# Reshaping an antibody against FMN-dependent NADH:quinone oxidoreductase

The target was FMN-dependent NADH:quinone oxidoreductase from Trichlorobacter lovleyi.

Target sequence: MANILYITCNLKPREQSRSLTIGNEFLKRYSERHPEDRIDFLDLYRDPIQRIDTDVLNGWGKLRTGASFDLLSEDEVRKIGRIGALADQFVATDKYVFVTPMWNLGFPAELKMYIDTVCVVGKTFTYTESGAVGLLRGMGKKCLHIHSCGGFHCGSADDHSVPYLKSVMNFMGIEDFRSVVVEGMDALPHRAEEFMDKALAESREAAALF

Starting antibody Fv, with the heavy chain (HC) and light chain (LC) each numbered sequentially: VH: EVQLQESGPSLVKPSQTLSLTCSVTGDSITYGQWSWIRKFPGNKLEYMGYINLGGKALYHPSLKSRISITRDTSKNQHYLQLSSVTTEDTATYYCANLSYGYWGEGTLVTVSA VL: DIVLTQSPATLSVTPGDSVSLSCRASQSVGNRLHWYQQKSHESPRLLIKYTSQLESGIPSRFSGSGSGTDFTLSINSVETEDFGMYFCQQSSQFPYTFGGGTKLEIK

In silico complex, binder last:
């Protein structure tokens, strides 16, 4: 039995979102094969992400000097606690599925804020004399990135979405990273159904191997 | 806004099958896990089971021989059937999606002769 | 099955008091412990998910803490609308289970 963290950052209704449609097909097939696995849903627009702000930096500064939690302000405790809870959830997860649209050659800003909360010294990575090292390697963790874009950007220098997420997951030690990408949906609208059918087939194959 | 509404009979005779419908608006039941939960007199809650995105249902072991959870994705409804009911099945029945905290209004089902 | 034991069964308080409700699991549930409020003749309302994540729209006077087997729901300065039943629920192992509840009532 594994637990899956299914992370979405989409504001569109599911019937209007290409990436959510592909993600749903993935989950449908995965759930047929693994009915007892737990799926945790994290919608980054529904579930508030604590951005790193002045209270967070000040609270971490106090803790770094050896202050106990009862010396932190109410806001500092609440905000640091929220970051810690998200990071702990991330660490406890076996398999990660990110479902994102391409916005401005990347993904929505909410995913970057989430990444800021889960990349935590001592939880997901640490420093050594030879540099940073991921703490999550060797745990059999897997990641799938389901990504949609209107143009053709995958594998080009313009793609700052799939390669970035892969780099961050690898940085934390999660090296089994795969993607299902649908492209060209706006550039070649007359072929959109063909592109979508291919991505759906790839998502079903990904579900079989994940 | 997502809304869940239970419907079905409020009175069922012992040994009959309790059948309830959950109608969902505002989201698709092909996404997430859709559950049935009941609340007994005395405020005890029991998680009866759920149907997942793949159409597979998991049931509480104590109910496994007499429960069925199914769905109709074209109507955006999911269903509870509980066979061979007794007075101990008298409860308020809720449909829910616990991942998002969605609960129906609940429907009281009384099992009596 | 994982048994969730809530204590106290009833907690009588005056508005403005701060309170803590306990939930203990018979085995570790990790962070997969959630808190619900249910007022008379209403459906349960999710307050806290995954131990400490406040659900959108829930007042900040509610907070959750704990890990593994020992969990706490805290209400800082109870308001009159807070009276009712409180349930913990685990989603670590199927079948998922609820605690027996704590009734928060006016003194």

Every structure and binding effect here was inferred by computation, and none was measured.

## CDR-H2 and the helix at target Leu27

We began with HC Leu53Ile + LC Tyr96Pro, and predicted affinity fell far below that of the starting design. HC Leu53 had rested against target Leu27, while LC Tyr96 only grazed target Arg38. The variant could not be placed reliably on the target, leaving no new contacts to read. Either mutation might have disturbed its loop, so the starting design remained the current lead.

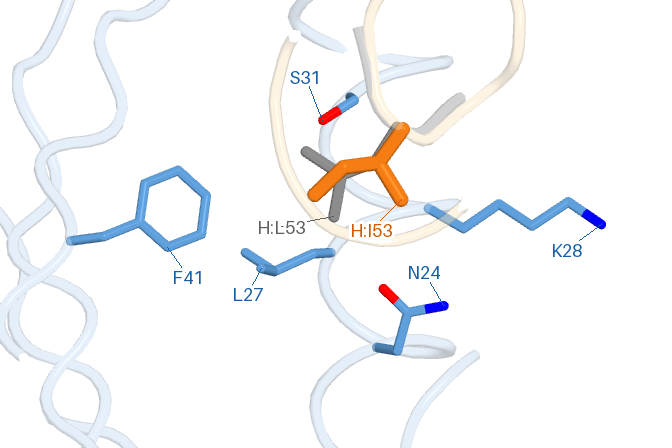
HC Leu53Ile near target Leu27, Lys28 and Ser31, with the old side chain gray, the new one orange and target residues blue. Dashes in these pictures mark polar contacts in a single prediction; the description keeps to bonds found in a majority of the models.

The computed verdict on HC Leu53Glu + Gly54Pro + Tyr102Phe was greatly reduced binding. Again, no dependable complex emerged. Glutamate brought a charge to a position facing target Leu27, proline replaced a flexible glycine beside the helix, and phenylalanine removed the hydroxyl from a tyrosine that had hydrogen-bonded to target Arg46. Any of these could have contributed.

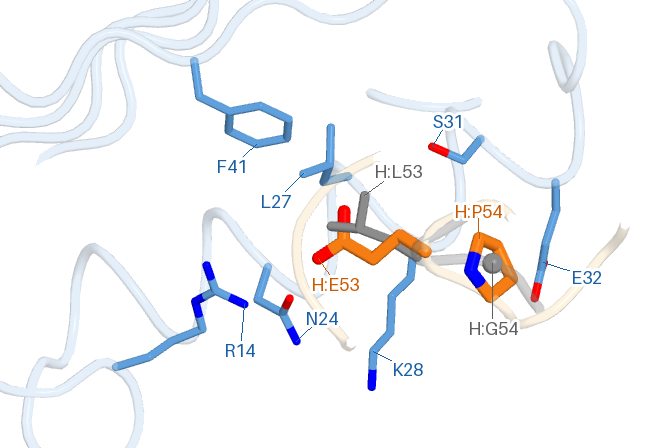
HC Leu53Glu + Gly54Pro near target Leu27, Lys28, Ser31 and Glu32.

Carrying HC Leu53Pro alone, the antibody was predicted to bind more strongly than the current lead. Leucine had packed against target Leu27, and proline kept that contact while adding target Lys28. Its compact, nonpolar ring probably suited the helix surface and may also have steadied the loop. This variant became the current lead.

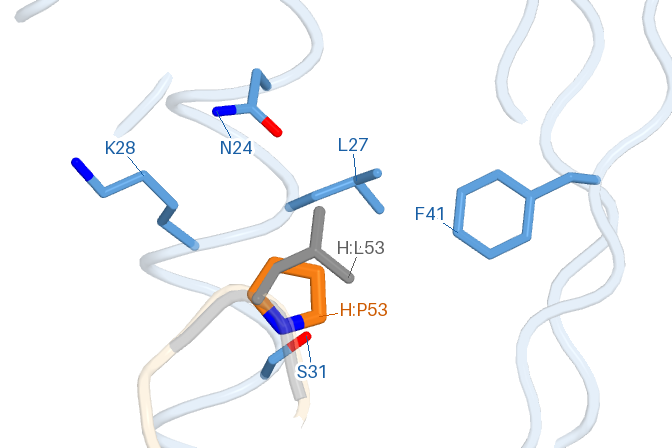
HC Leu53Pro near target Leu27 and Lys28.

## Around the strand at target Asp40 and Phe41

In terms of predicted binding, LC Arg32Trp + Leu54Met was an improvement. In CDR-L1, arginine had formed a salt bridge with target Asp40 but sat close to the like charge of target Arg38. Tryptophan removed that pairing of positive charges, hydrogen-bonded to Asp40, and lay against target Asn3 and Arg38. LC Met54 stayed peripheral, while HC Tyr31 gained packing with target Tyr6, Leu27 and Phe41. We could not divide the credit, and both mutations went forward.

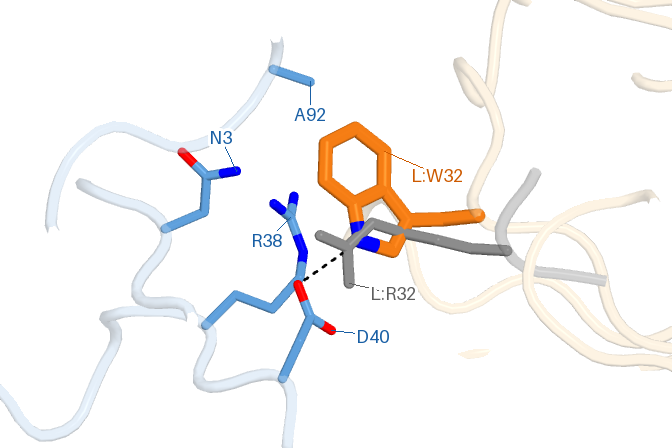
LC Arg32Trp near target Asn3, Arg38 and Asp40.

With HC Tyr31Leu + Gly54Asp + Lys56Gly, predicted affinity dropped steeply. In the current lead, HC Tyr31 spanned target Tyr6, Arg14, Leu27 and Phe41, and HC Lys56 leaned on target Pro35. The variant shrank both and put an acid at HC position 54, near target Glu32. Lost packing or charge repulsion was plausible, but without a trustworthy pose we could confirm neither.

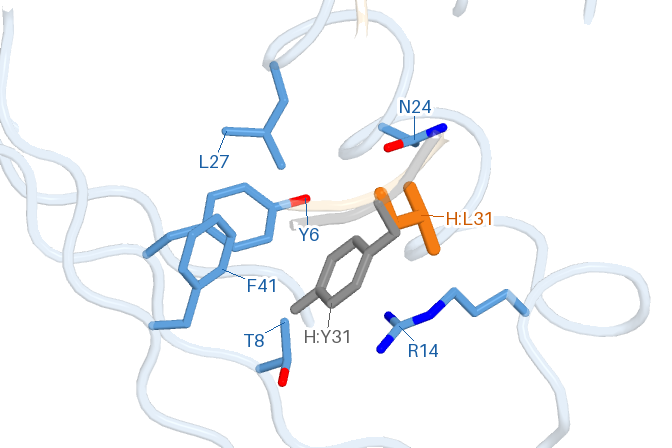
HC Tyr31Leu near target Tyr6, Arg14, Leu27 and Phe41, with the variant laid onto the earlier design's pose.

For HC Ser99Asn + Tyr100Phe + LC Gln53Phe, the modelled verdict was improved binding. Both CDR-H3 positions stayed against target Phe41, although HC Phe100 lacked the tyrosine's packing with target Arg46. In CDR-L2, glutamine had hydrogen-bonded to target Gln89, whereas LC Phe53 covered target Ala85, Leu86 and Gln89. LC Trp32 also settled against target Asp40. Covering a partly nonpolar helix face was an appealing explanation, though no mutation was isolated. All three entered the current lead.

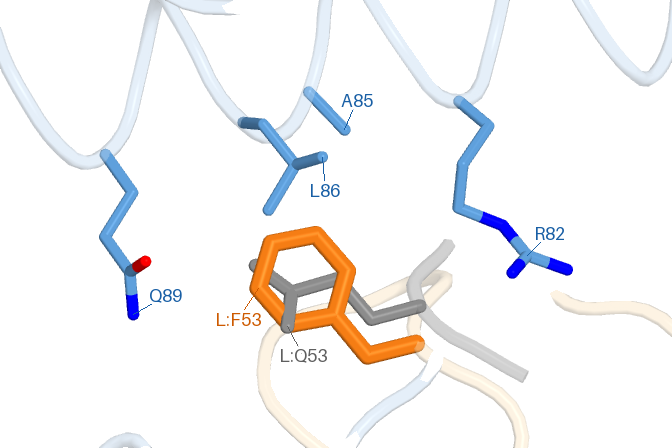
LC Gln53Phe near target Ala85, Leu86 and Gln89.

Carrying the reversal LC Trp32Arg, the antibody roughly matched the current lead in predicted binding. The salt bridge to target Asp40 returned, along with the like charge beside target Arg38, and packing on target Asn3 disappeared. These effects apparently balanced, which cautioned against crediting tryptophan alone for the earlier gain. The current lead kept LC Trp32.

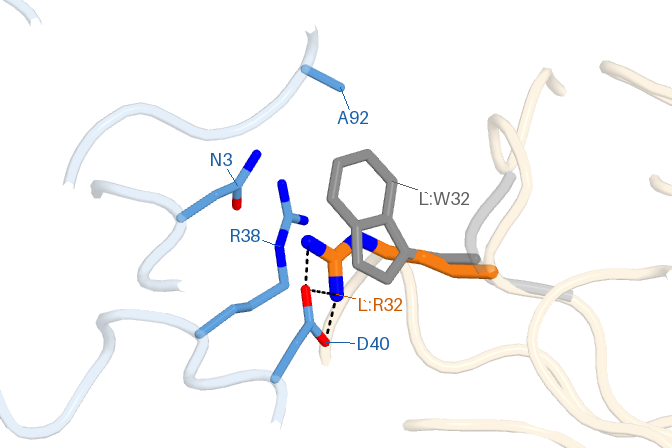
LC Trp32Arg near target Asn3, Arg38 and Asp40.

## CDR-H2 at target Ser31

For predicted binding, HC Tyr31Lys + Asn52Arg + Gly54Asp was a long step backward. In the current lead, HC Asn52 hydrogen-bonded to the backbone of target Ser31, and the backbone of HC Gly54 bonded to the same residue. HC Tyr31 had a hydrogen bond to target Arg14, where lysine would offer a like charge. The variant found no credible pose, perhaps because these closely fitted sites could not accommodate the new charged groups.

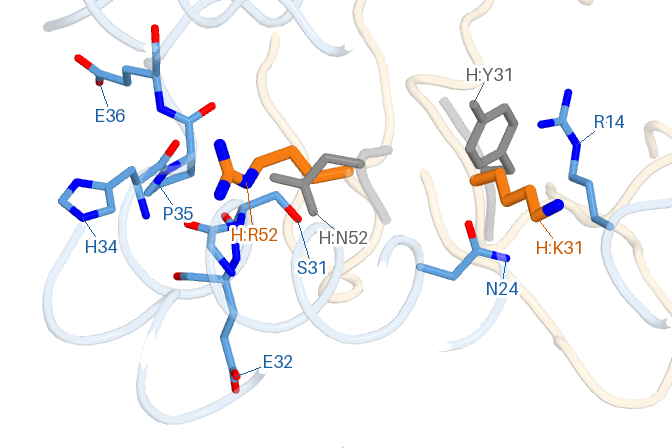
HC Tyr31Lys + Asn52Arg near target Arg14, Asn24 and Ser31, with the variant laid onto the earlier design's pose.

With HC Asn52Met + Asn99Leu, computed affinity went sharply down, and the placement was again uncertain. Methionine could not supply asparagine's hydrogen bond to the backbone of target Ser31, and leucine changed a residue lying against target Phe41. Both replacements of HC Asn52 had now fared badly, suggesting a preference for a short polar side chain, although neither came alone.

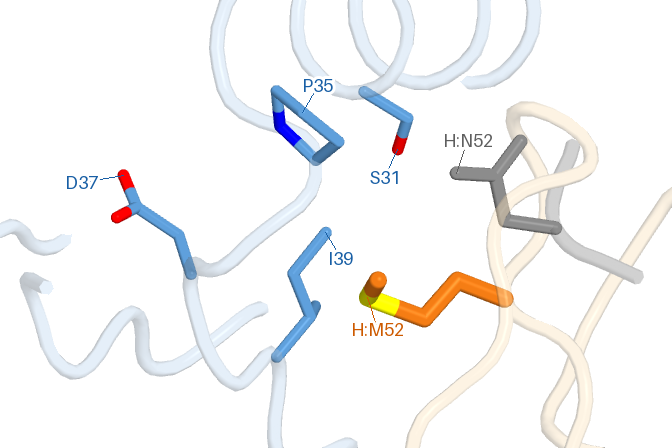
HC Asn52Met near target Ser31, Pro35 and Ile39.

The predicted verdict on HC Gly54Tyr + LC Ser56Asn was much weaker binding, with no reliable complex to inspect. LC Ser56 had only brushed target Arg46, so suspicion fell on HC Gly54 and its backbone bond to target Ser31. Glycine can adopt turns and approach surfaces in ways that larger residues cannot, which might also explain the earlier results with proline and aspartate there.

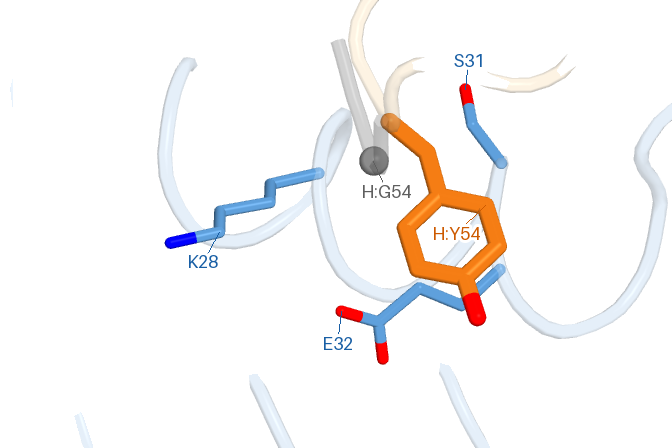
HC Gly54Tyr near target Lys28, Ser31 and Glu32.

## The heavy-chain loops around target Phe41

Carrying HC Tyr31Pro + Gly32Thr, the antibody was expected to bind about as well as the current lead. Proline packed against target Asn24 and Leu27, giving up tyrosine's reach to target Tyr6, Arg14 and Phe41. Threonine, however, leaned on Phe41, which glycine had scarcely reached. HC Asn99 gained a bond to that residue's backbone, and HC Phe100 reached target Asp43 and Asp47, while the light chain lost some packing. The gains seemed to offset the losses, and neither mutation was kept.

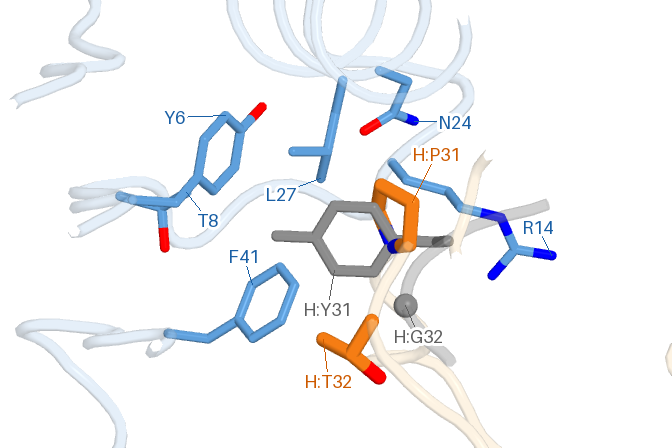
HC Tyr31Pro + Gly32Thr near target Asn24, Leu27 and Phe41.

In modelled binding, HC Pro53Asp + Phe100Trp was a step backward. Aspartate stayed against target Leu27 and hydrogen-bonded to target Ser31, but lost target Lys28. Tryptophan extended from target Phe41 to Asp43 and Arg46. Elsewhere, LC Ser91 gained a backbone bond to target Arg38, but the bonds from HC Tyr31 to target Arg14 and from HC Gly54 to target Ser31 vanished. The new contacts may have come at the expense of the overall fit.

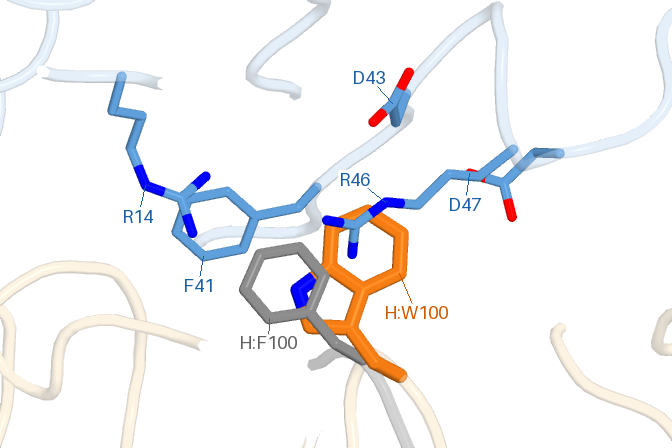
HC Phe100Trp near target Phe41, Asp43 and Arg46.

With HC Tyr31Trp + Gly54His + Tyr102Trp, predicted affinity was far lower. HC Trp31 kept only packing on target Arg14. HC His54 pressed against target Lys28, Ser31 and Glu32 but lacked glycine's backbone bond, and HC Lys56 lost target Glu32 and Pro35. HC position 102 remained marginal. Added bulk may have displaced CDR-H2, consistent with the other replacements of HC Gly54.

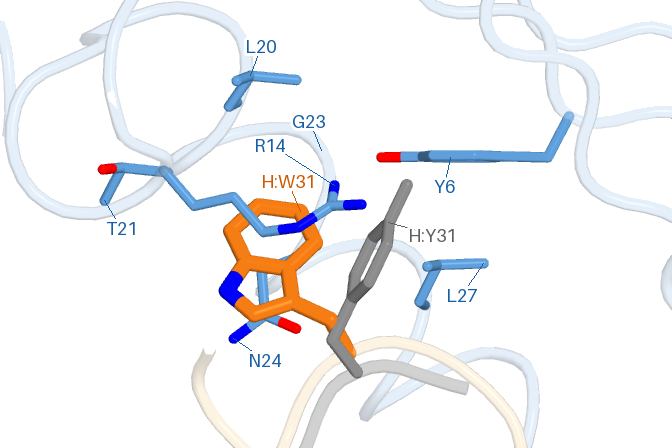
HC Tyr31Trp near target Tyr6, Arg14, Asn24 and Leu27.

## The light-chain loops

The computed verdict on LC Ser52Thr was essentially unchanged binding. Serine had skimmed target Ala85, and threonine merely skimmed both Ala85 and Arg82. An extra methyl group at this edge apparently offered little, and the current lead stood.

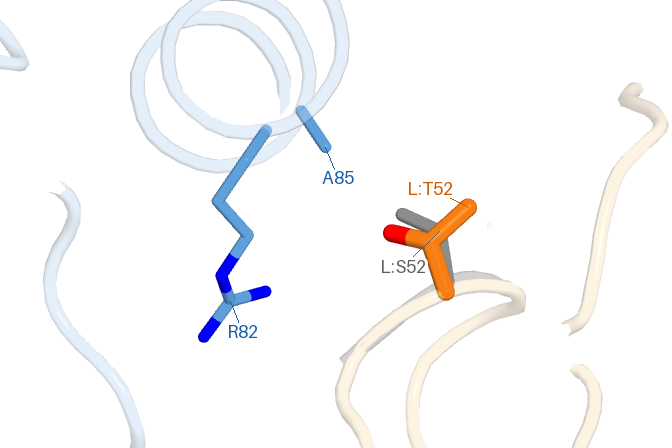
LC Ser52Thr near target Arg82 and Ala85.

Carrying LC Ser92Tyr, the antibody formed a predicted interaction about as strong as the current lead's. Both residues hydrogen-bonded to target Arg38 through their own backbone, which probably explained why the side chain mattered so little. Serine stayed.

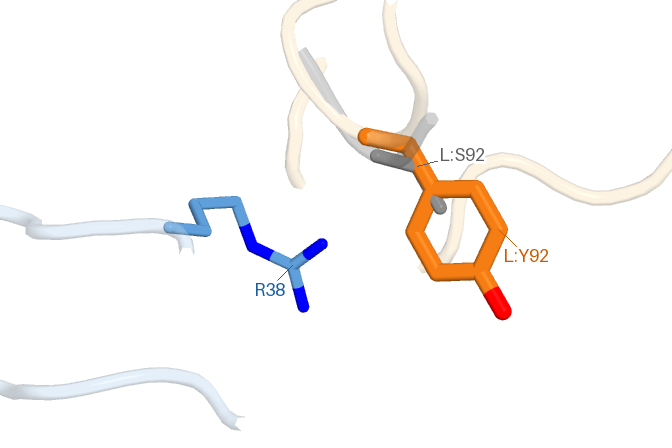
LC Ser92Tyr beside target Arg38.

In terms of predicted binding, HC Gln33Asn + LC Phe53Leu was neither a gain nor a loss. HC position 33 made no lasting target contact in either form. Leucine still covered target Ala85 and Leu86, though it no longer reached Gln89. LC Met54 gained a backbone bond to target Arg82, LC Ser56 met target Pro48, and LC Trp32 lost packing on target Asp40. An aromatic ring seemed optional on this helix, but the variant was not adopted.

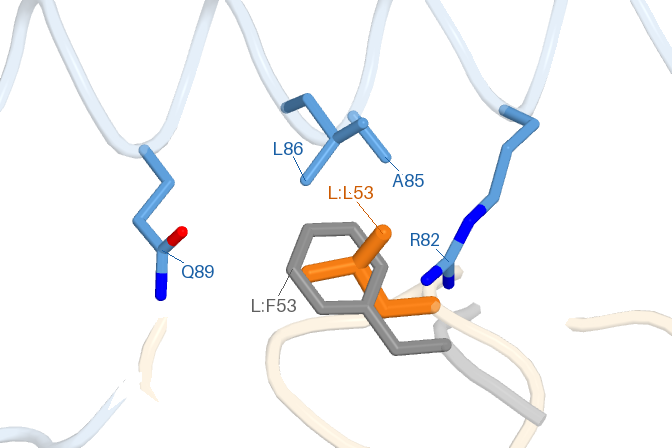
LC Phe53Leu near target Ala85, Leu86 and Gln89.

## The whole interface

The best design overall carried HC Leu53Pro + Ser99Asn + Tyr100Phe with LC Arg32Trp + Gln53Phe + Leu54Met. It was predicted to bind far better than the starting antibody, with a confidently modelled interface.

Final sequence: VH: EVQLQESGPSLVKPSQTLSLTCSVTGDSITYGQWSWIRKFPGNKLEYMGYINPGGKALYHPSLKSRISITRDTSKNQHYLQLSSVTTEDTATYYCANLNFGYWGEGTLVTVSA VL: DIVLTQSPATLSVTPGDSVSLSCRASQSVGNWLHWYQQKSHESPRLLIKYTSFMESGIPSRFSGSGSGTDFTLSINSVETEDFGMYFCQQSSQFPYTFGGGTKLEIK

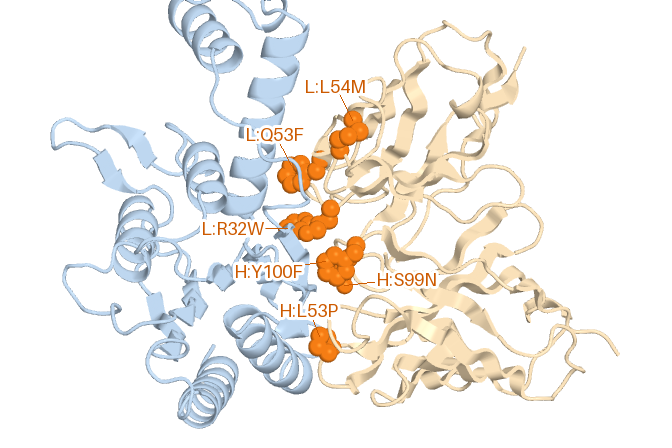
The whole final complex, with the target pale blue, the binder pale orange and side chains that differ from the start as orange spheres.

So what did this target want? Along the helix bearing target Leu27 and Ser31, the predictions favored a close-fitting CDR-H2, with a short polar HC Asn52, a compact nonpolar HC Pro53 and glycine at HC position 54. Proline was the only mutation to bring a gain when tested alone. Around target Phe41, they favored packing from HC Tyr31, Asn99 and Phe100, although HC Pro31 with Thr32 served about equally well.

On the light chain, the predictions favored a hydrogen-bond donor for target Asp40 at position 32, either tryptophan or arginine, and a nonpolar phenylalanine or leucine at position 53 over target Ala85 and Leu86. LC positions 52 and 92 tolerated the changes tried. The salt bridges from HC Asp27 to target Arg14 and from LC Lys49 to target Asp47, and the hydrogen bond from LC Tyr50 to target Asp40, were present in both the starting and final designs but were never tested.

The predictions argued against replacing HC Gly54 or Asn52, and against an acid at HC position 53. Those warnings all came from combined mutations, so the individual blame remained an inference.